The target is the Rv2525c-like glycoside hydrolase-like domain-containing protein of Cupriavidus lacunae, possibly represented here by a single domain.

Target sequence: MVQCHREQSMTSIIDVSSACGSKATALNAAGIKTVIRYYSRDTIRPSKRLTQTEAEQLMEAGLRLCIVHEGRFGDKAANFERATGVADAMYARTYGASIIRQPARSTIYFGIDFDASTSEIRDRVIPYFQGIADALAAPTGEPDYMVGVYGSGATCEAILDAGLAELAWLAQSTG

Starting minibinder sequence: MITEEELRARVASFAERRGLRLVGSSTLRDDDDRVIVFLVFVDDRGGYYIATASNRNPEDVGLFRLPLIE

Predicted starting complex, target first:
Amino acid sequence: MVQCHREQSMTSIIDVSSACGSKATALNAAGIKTVIRYYSRDTIRPSKRLTQTEAEQLMEAGLRLCIVHEGRFGDKAANFERATGVADAMYARTYGASIIRQPARSTIYFGIDFDASTSEIRDRVIPYFQGIADALAAPTGEPDYMVGVYGSGATCEAILDAGLAELAWLAQSTG
Amino acid sequence: MITEEELRARVASFAERRGLRLVGSSTLRDDDDRVIVFLVFVDDRGGYYIATASNRNPEDVGLFRLPLIE
């Protein structure tokens, strides 16, 4: 199994902070298989949030979507608590279900866009993900989505170990 | 047409009359001027609730008690 010299696998996933639906065919032709896109709430950059039209363009071109929720002030520990997790998850679930038509049982990643300390993870990030779990268990009739964590290695490990997410994606929170 | 602020106030009043205290919120706006608010509440025993409504049907407030996950 010789994968270390195949650079195409390292370029098959891109994280895109602006709309790229018009480039979907070119991305597929260039060997991209997965595009990370955002369910950003209250963004000052409207093109960061995935739209229905863009999602359709990307999927029609044969690309997969990896969905990340990111709140407006998601780089500060003070903005993470149980109530915020509930609010973020309800937003993301409804946006995925009603706007994007994200398939049931697929994952929404929730982003922790700072290098959280041990105490911040314990006192802020863990309660935040407990709120996400609470909200997604609510019997609203909307699709069941799985929870991922998008953040530093320490954050991802802590949230996975707590059983609060099924999947993790390492983020470059500093850059 | 009801504004986001008026919609939030209506949903908040609905839940607060039932003894719940507002602790968080989020709003979804789409390209067709649809607005959906999600308000998060706690009761005096630590129970969490969501109340939600749309500007397209503001009389239909959904209120859900959350199963707290530990």
């Amino acid at each position: 199994m010789v994968q270390c010299h195949r650079e195409q696998s390292m370029t098959s996933i891109i994280d895109v902070s602006s709309a790229c639906g018009s480039k979907a065919t070119a991305l597929n032709a260039a060997g991209i298989k997965t595009v990370i896109r955002y369910y950003s709430r209250d963004t000052i950059r409207p093109s960061k949030r995935l739209t229905q039209t863009e999602a359709e363009q990307l999927m029609e071109a044969g690309l997969r979507l990896c969905i990340v929720h990111e709140g407006r002030f998601g780089d500060k520990a003070a903005n993470f608590e149980r109530a915020t997790g509930v609010a973020d998850a309800m937003y993301a679930r409804t946006y995925g279900a009603s706007i994007i038509r994200q398939p049931a049982r697929s994952t929404i990643y929730f982003g922790i866009d700072f290098d959280a300390s041990t105490s911040e993870i314990r006192d802020r990030v863990i309660p935040y993900f407990q709120g996400i779990a609470d909200a997604l268990a609510a019997p609203t009739g909307e699709p069941d989505y799985m929870v991922g964590v998008y953040g530093s290695g320490a954050t991802c490990e802590a949230i996975l170990d707590a059983g609060l997410a099924e999947l993790a994606w390492l983020a470059q929170s500093t850059g | 047409m009801i504004t986001e602020e008026e919609l939030r106030a209506r949903v908040a009043s609905f839940a607060e009359r039932r003894g719940l205290r507002l602790v968080g919120s989020s709003t979804l706006r789409d390209d067709d001027d649809r607005v959906i608010v999600f308000l998060v509440f706690v009761d005096d025993r630590g129970g969490y609730y969501i109340a939600t409504a749309s500007n397209r049907n503001p009389e239909d407030v959904g209120l859900f008690r959350l199963p707290l996950i530990e």

All structures and effects described here are computational, and each verdict rests on a prediction rather than an assay.

## Design 1: position 38

The binder substitution p.Phe38Leu seems, in the prediction, to hurt binding severely. Phe38, on the second strand, rests against the target's helical Met90, Tyr91 and Thr94. Leucine reaches the same residues, and binder Ile36 joins in at Thr94, but binder Val23 and Ser26 lose their hold on target Ala83 and Ala87, respectively. The broad aromatic ring may help seat the whole sheet. The starting sequence remains the baseline.

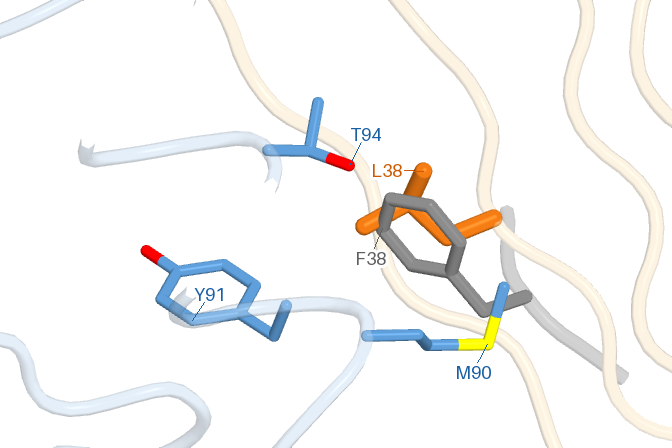
Binder p.Phe38Leu beside target Met90, Tyr91 and Thr94, with the old side chain gray, the new one orange and target residues blue. These views use one predicted model apiece and draw its polar contacts as dashes; a bond that most other predictions lack is treated as absent in the text.

## Design 2: positions 25 and 64

For p.Ser25Asn with p.Phe64Ile, the predicted verdict is, in a word, worse. Binder position 25, on the first strand, only grazes the target with either side chain. On the fourth strand, Phe64 lies against target loop residues Pro139 and Thr140, which isoleucine merely brushes. The backbone hydrogen bond from binder Arg29 to target Arg49 also disappears. Poorer coverage of the loop is a plausible cause, although the substitutions are not separated.

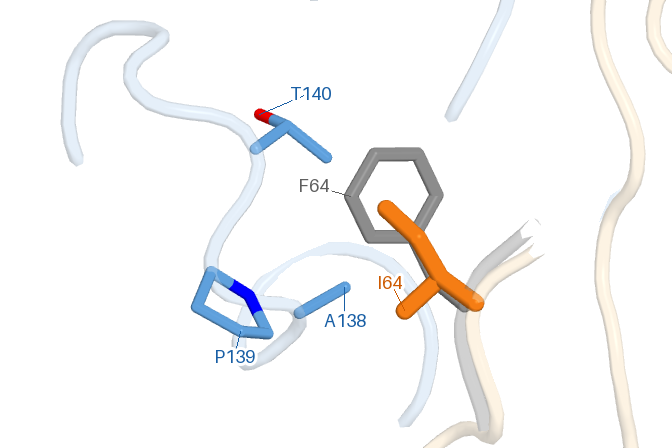
Binder p.Phe64Ile with target Ala138, Pro139 and Thr140.

## Design 3: positions 38 and 50

Combining p.Phe38Ile and p.Ile50Leu leaves predicted affinity badly compromised. The binder's Ile38 no longer reaches target Thr94, while Leu50, on the third strand, keeps target Met90 but gives up Val86 and Ala135. Binder Ser26 again parts from target Ala87. The resemblance to design 1 suggests that removing the ring matters, though Leu50 may contribute.

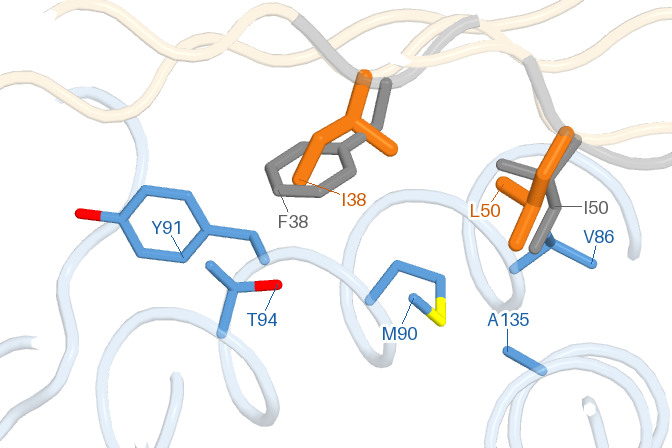
Binder p.Phe38Ile and p.Ile50Leu with target Val86, Met90, Tyr91, Thr94 and Ala135.

## Design 4: positions 67 and 69

Relative to the baseline, p.Pro67Trp with p.Ile69Arg is predicted to make a far poorer binder. Both sit in the binder's C-terminal loop. Pro67 fits against target Ala137, whereas tryptophan only skims Asp134. Arg69 retains the backbone hydrogen bonds to target Arg82 and Asp134 and the packing with Ala133, loses the packing with Asp134, and adds a bond to the Gly163 backbone. Binder Leu68 also meets target Arg82. These gains may be outweighed by losing proline's compact, rigid fit.

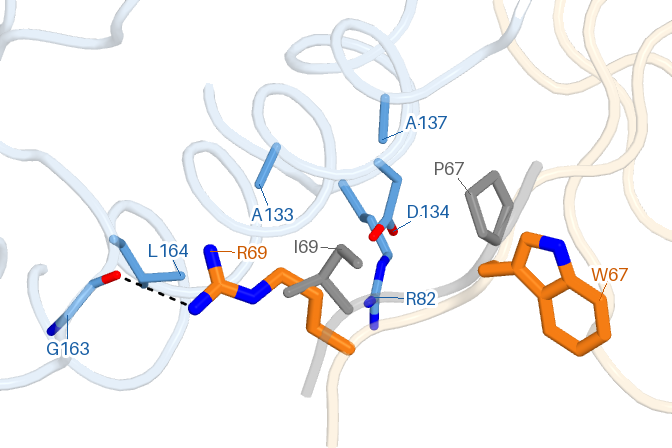
Binder p.Pro67Trp and p.Ile69Arg with target Arg82, Ala133, Asp134, Ala137, Gly163 and Leu164.

## Design 5: position 69

With p.Ile69Pro, computed affinity for the target worsens. The binder's Ile69 forms backbone hydrogen bonds to target Arg82 and Asp134 and leans on Ala133 and Asp134. Proline exchanges all of this for packing against Arg82. Because it lacks an amide hydrogen and restricts the backbone, it may keep the tail from following the target surface.

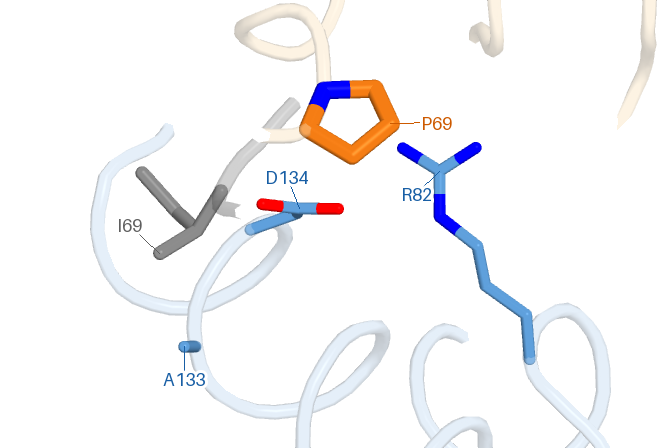
Binder p.Ile69Pro with target Arg82, Ala133 and Asp134.

## Design 6: positions 66 and 68

The pair p.Leu66Phe and p.Leu68Phe appears to hurt predicted binding greatly. In the binder's tail, Leu66 nestles against target Val86 and Asp134, while Leu68 has only glancing contact with Arg82 and Asp134. The new complex cannot be modelled with confidence. Crowding at the more closely engaged position 66 is conceivable, but neither ring can be singled out.

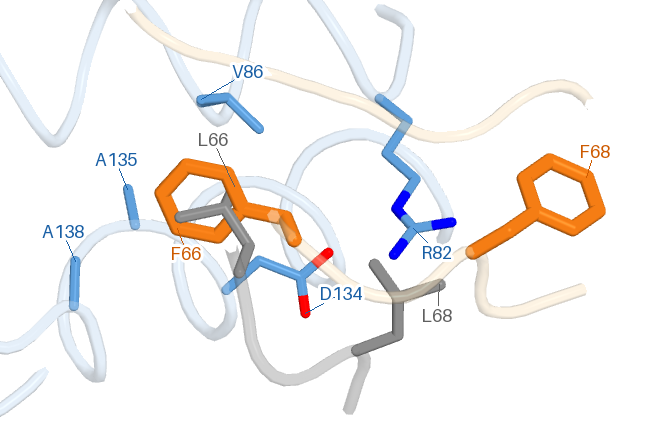
Binder p.Leu66Phe and p.Leu68Phe with target Arg82, Val86, Asp134, Ala135 and Ala138.

## Design 7: position 23

The prediction for p.Val23Met is easily summed up: much worse. The binder's Val23, on the first strand, packs against the target's helical Ala83, and methionine hardly engages it. An alanine on a helix allows close approach, which may suit a short, branched side chain better than a long, flexible one.

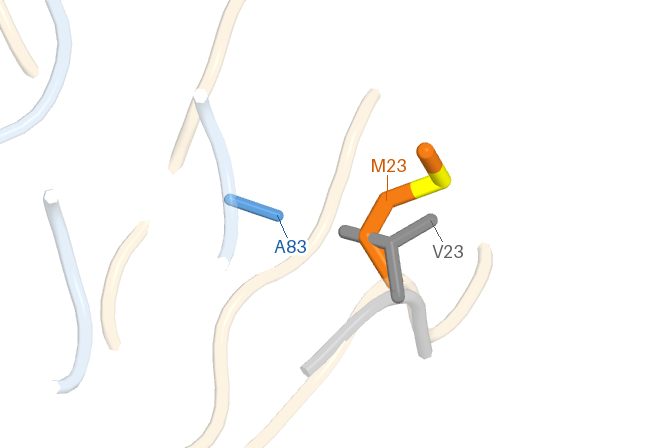
Binder p.Val23Met with target Ala83.

## Design 8: position 28

The substitution p.Leu28Ala puts expected affinity in the severely compromised class. From the binder's first strand, Leu28 covers target Tyr91, Thr94 and Tyr95, and with alanine no reliable binding arrangement emerges. A methyl group is probably too small to span these tyrosines, implying that leucine serves as a hydrophobic anchor.

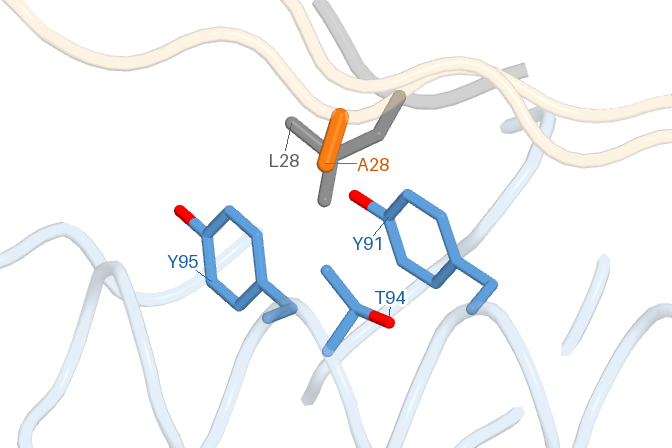
Binder p.Leu28Ala with target Tyr91, Thr94 and Tyr95.

## Design 9: position 23

Compared with the baseline, p.Val23Leu yields a much poorer binder in the model. Leucine still packs against target Ala83, although binder Ser26 loses its hydrogen bond to the target's Ala87 backbone. So small a change in contacts hardly explains the drop. Together with methionine, however, it suggests that longer side chains fit poorly here.

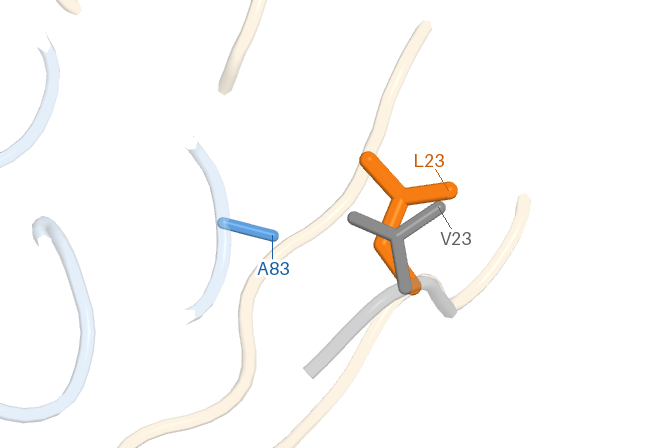
Binder p.Val23Leu with target Ala83.

## Design 10: positions 40 and 68

When p.Val40Thr accompanies p.Leu68Met, predicted affinity falls sharply. The binder's Val40, on the second strand, sits on a nonpolar patch formed by target Ala83, Val86 and Ala87, whereas Leu68 is peripheral. The variant's placement is too uncertain to assign contacts. Threonine resembles valine in shape but would bury a hydroxyl group, a likely penalty that this pairing cannot isolate.

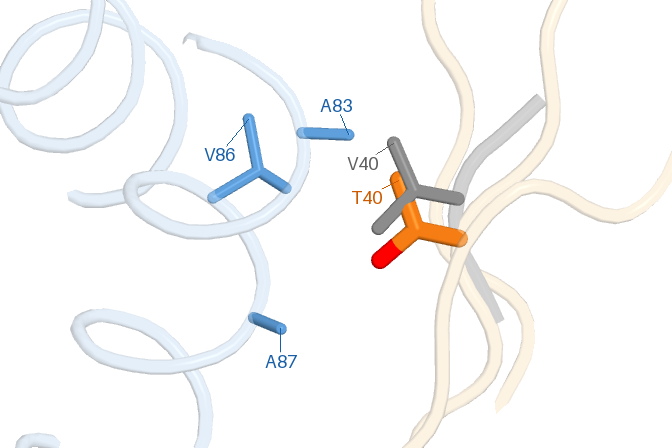
Binder p.Val40Thr with target Ala83, Val86 and Ala87.

## Design 11: position 50

The substitution p.Ile50Val seems to help binding, as computed, and this design becomes the baseline. The binder's Ile50 touches target Val86, Met90 and Ala135, while valine touches only Met90. The contacts therefore do not explain the gain, though a smaller, still strand-favoring residue may ease crowding. Leu50 loses the same contacts in design 3, so that loss is unlikely to account for the earlier decline.

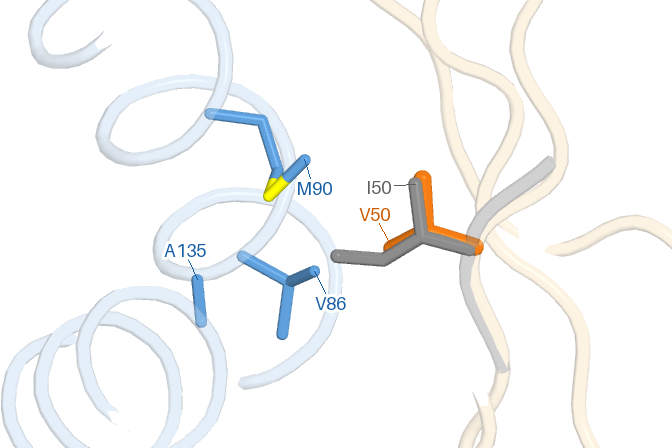
Binder p.Ile50Val with target Val86, Met90 and Ala135.

## Design 12: positions 26 and 64

In a word, p.Ser26Ala with p.Phe64Tyr is neutral in the prediction, and neither is carried forward. On the binder's first strand, Ala26 still packs against target Arg41 and Ala87 but lacks serine's hydrogen bond to the Ala87 backbone. Binder Tyr64 keeps target Thr140 and lets go of Pro139. Unless the effects cancel, the serine hydroxyl is dispensable and another aromatic ring can serve at 64.

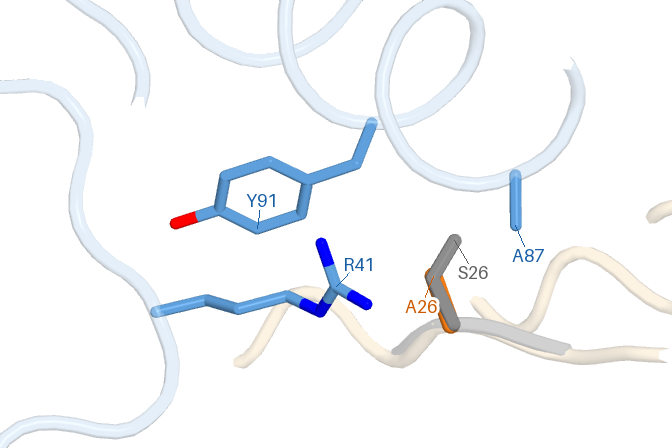
Binder p.Ser26Ala with target Arg41, Ala87 and Tyr91.

## Design 13: positions 38 and 69

With p.Phe38Tyr and p.Ile69Gly, modelled affinity is heavily compromised. Binder Tyr38 preserves phenylalanine's packing and adds a hydrogen bond to target Thr94. Gly69 retains only its backbone bond to target Asp134, which binder Leu68 now packs against. Glycine may loosen the tail, or the tyrosine hydroxyl may be costly to bury; the pair does not distinguish these explanations.

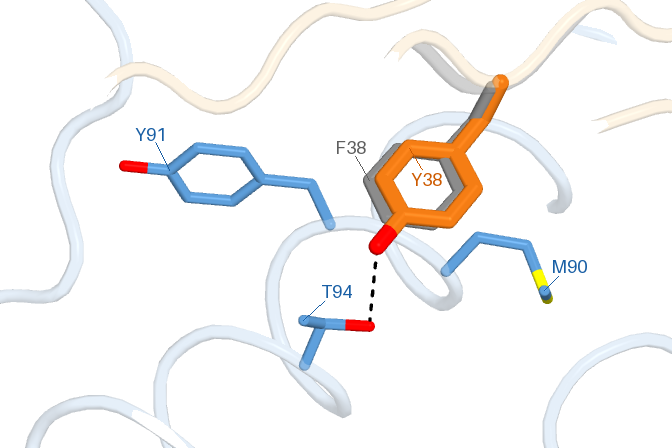
Binder p.Phe38Tyr with target Met90, Tyr91 and Thr94.

## Design 14: positions 38 and 68

Against the baseline, p.Phe38Glu with p.Leu68Gly is expected to bind far more poorly. Binder Glu38 hydrogen-bonds to target Thr94 and the Tyr91 backbone but packs only against Met90, and Gly68 gains a backbone bond to target Asp134. Meanwhile, binder Ser26 detaches from target Ala87, and binder Arg29 from target Arg49. The new polar contacts probably cannot repay placing a charge on a largely hydrophobic surface, although the glycine may share responsibility.

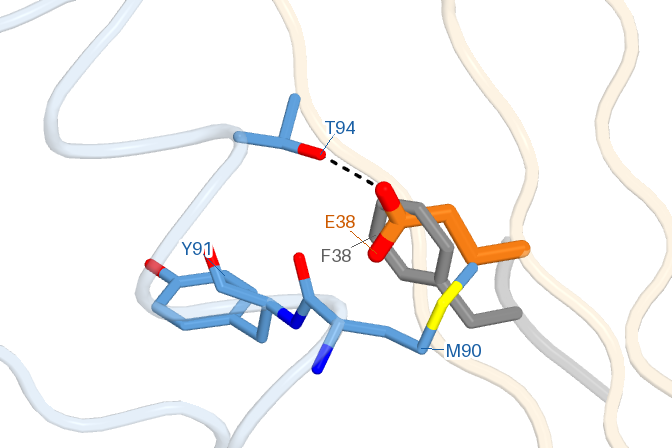
Binder p.Phe38Glu with target Met90, Tyr91 and Thr94.

## Design 15: positions 26 and 38

For p.Ser26Ala with p.Phe38Asn, computed affinity worsens drastically. The model finds no dependable arrangement to replace the contacts of binder Ser26 with target Arg41 and Ala87, or of binder Phe38 with target Met90, Tyr91 and Thr94. Since Ala26 is tolerated in design 12, the small, polar asparagine is the likelier cause.

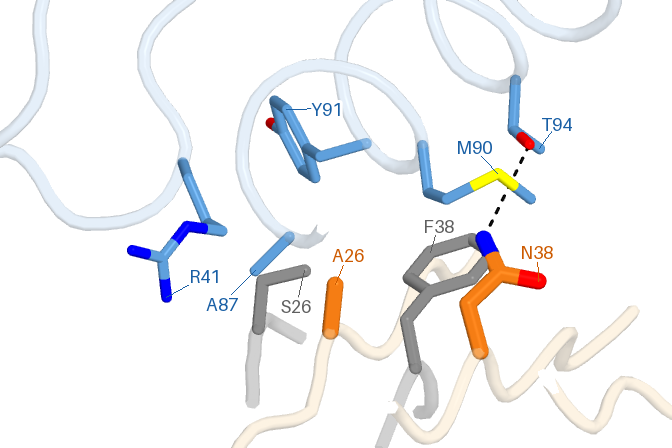
Binder p.Ser26Ala and p.Phe38Asn with target Arg41, Ala87, Met90, Tyr91 and Thr94.

## Design 16: position 69

On its own, p.Ile69Arg seems not to matter for predicted binding, and the baseline stands. Binder Arg69 still packs against target Ala133, perhaps through its aliphatic stem, but loses the other contacts, including the backbone bonds to Arg82 and Asp134. Their loss alone therefore seems insufficient to explain proline's effect. The result also points to Trp67 as the liability in design 4, although the backgrounds differ at position 50.

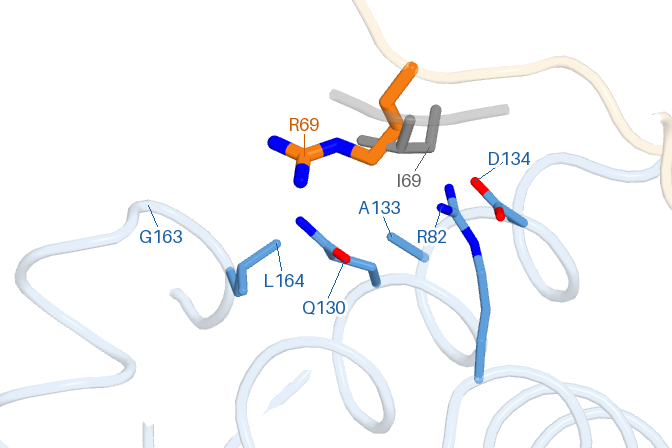
Binder p.Ile69Arg with target Arg82, Gln130, Ala133, Asp134, Gly163 and Leu164.

## Design 17: positions 52 and 70

The one-word prediction for p.Thr52Arg with p.Glu70Arg is better, and both are retained. Neither original binder residue contacts the target steadily. Arg52, on the third strand, forms a salt bridge with target loop residue Glu142. The terminal Arg70 makes a backbone hydrogen bond to target Arg82, bonds to the Gly163 backbone and packs against Leu164. Binder Ile69 gains target Ala137, while binder Leu66 loses target Ala135. Long, cationic side chains appear to extend the interface, though their individual shares are unknown.

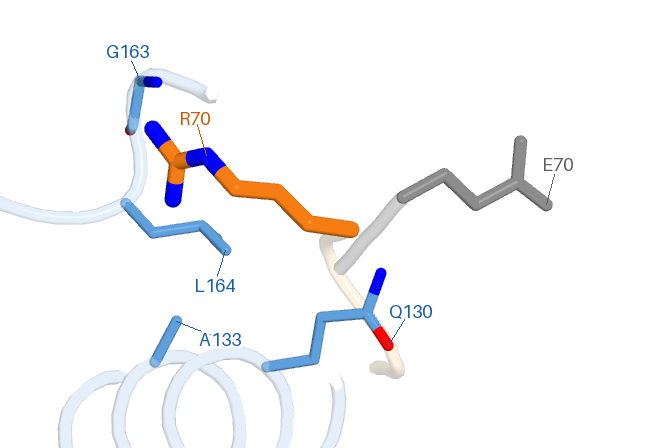
Binder p.Glu70Arg with target Gln130, Ala133, Gly163 and Leu164.

## The resulting binder

The best design overall carries p.Ile50Val, p.Thr52Arg and p.Glu70Arg. Its interface is modelled with confidence, and it is predicted to bind better than the starting sequence.

Final sequence: MITEEELRARVASFAERRGLRLVGSSTLRDDDDRVIVFLVFVDDRGGYYVARASNRNPEDVGLFRLPLIR

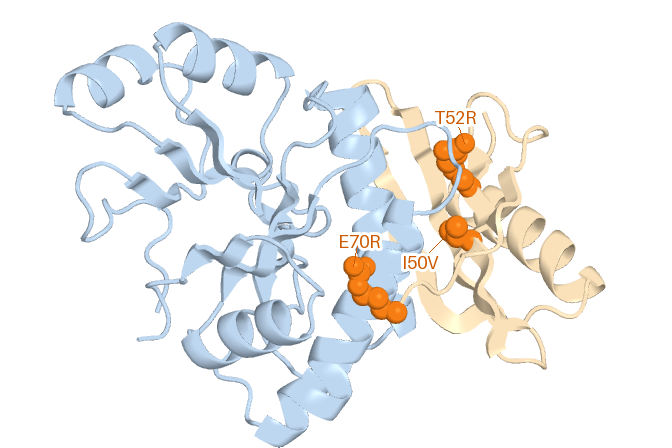
The final complex, with the target pale blue, the binder pale orange and side chains that differ from the start shown as orange spheres.

The predictions favor a closely fitted hydrophobic sheet over the target's helical surface from Ala83 to Tyr95. On the binder, this means phenylalanine at 38 against target Met90, Tyr91 and Thr94, and leucine at 28 against the tyrosines. Compact valines suit position 23 opposite target Ala83 and position 50 opposite Met90, and probably position 40 over Ala83, Val86 and Ala87. Paired substitutions more tentatively support a small binder residue at 26, an aromatic at 64, leucine at 66 and proline at 67, while 69 accepts isoleucine or arginine. At the rim, arginines at 52 and 70 are favored together, reaching target Glu142 and the Gly163–Leu164 loop.

The predictions discourage lengthening binder residue 23, truncating 28, replacing Phe38 or placing proline at 69. Less certainly, they argue against a polar group at 40 and bulky rings at 66 to 68. Designs that add hydrogen bonds at the hydrophobic center fare poorly, so new polar contacts are best sought at its edges.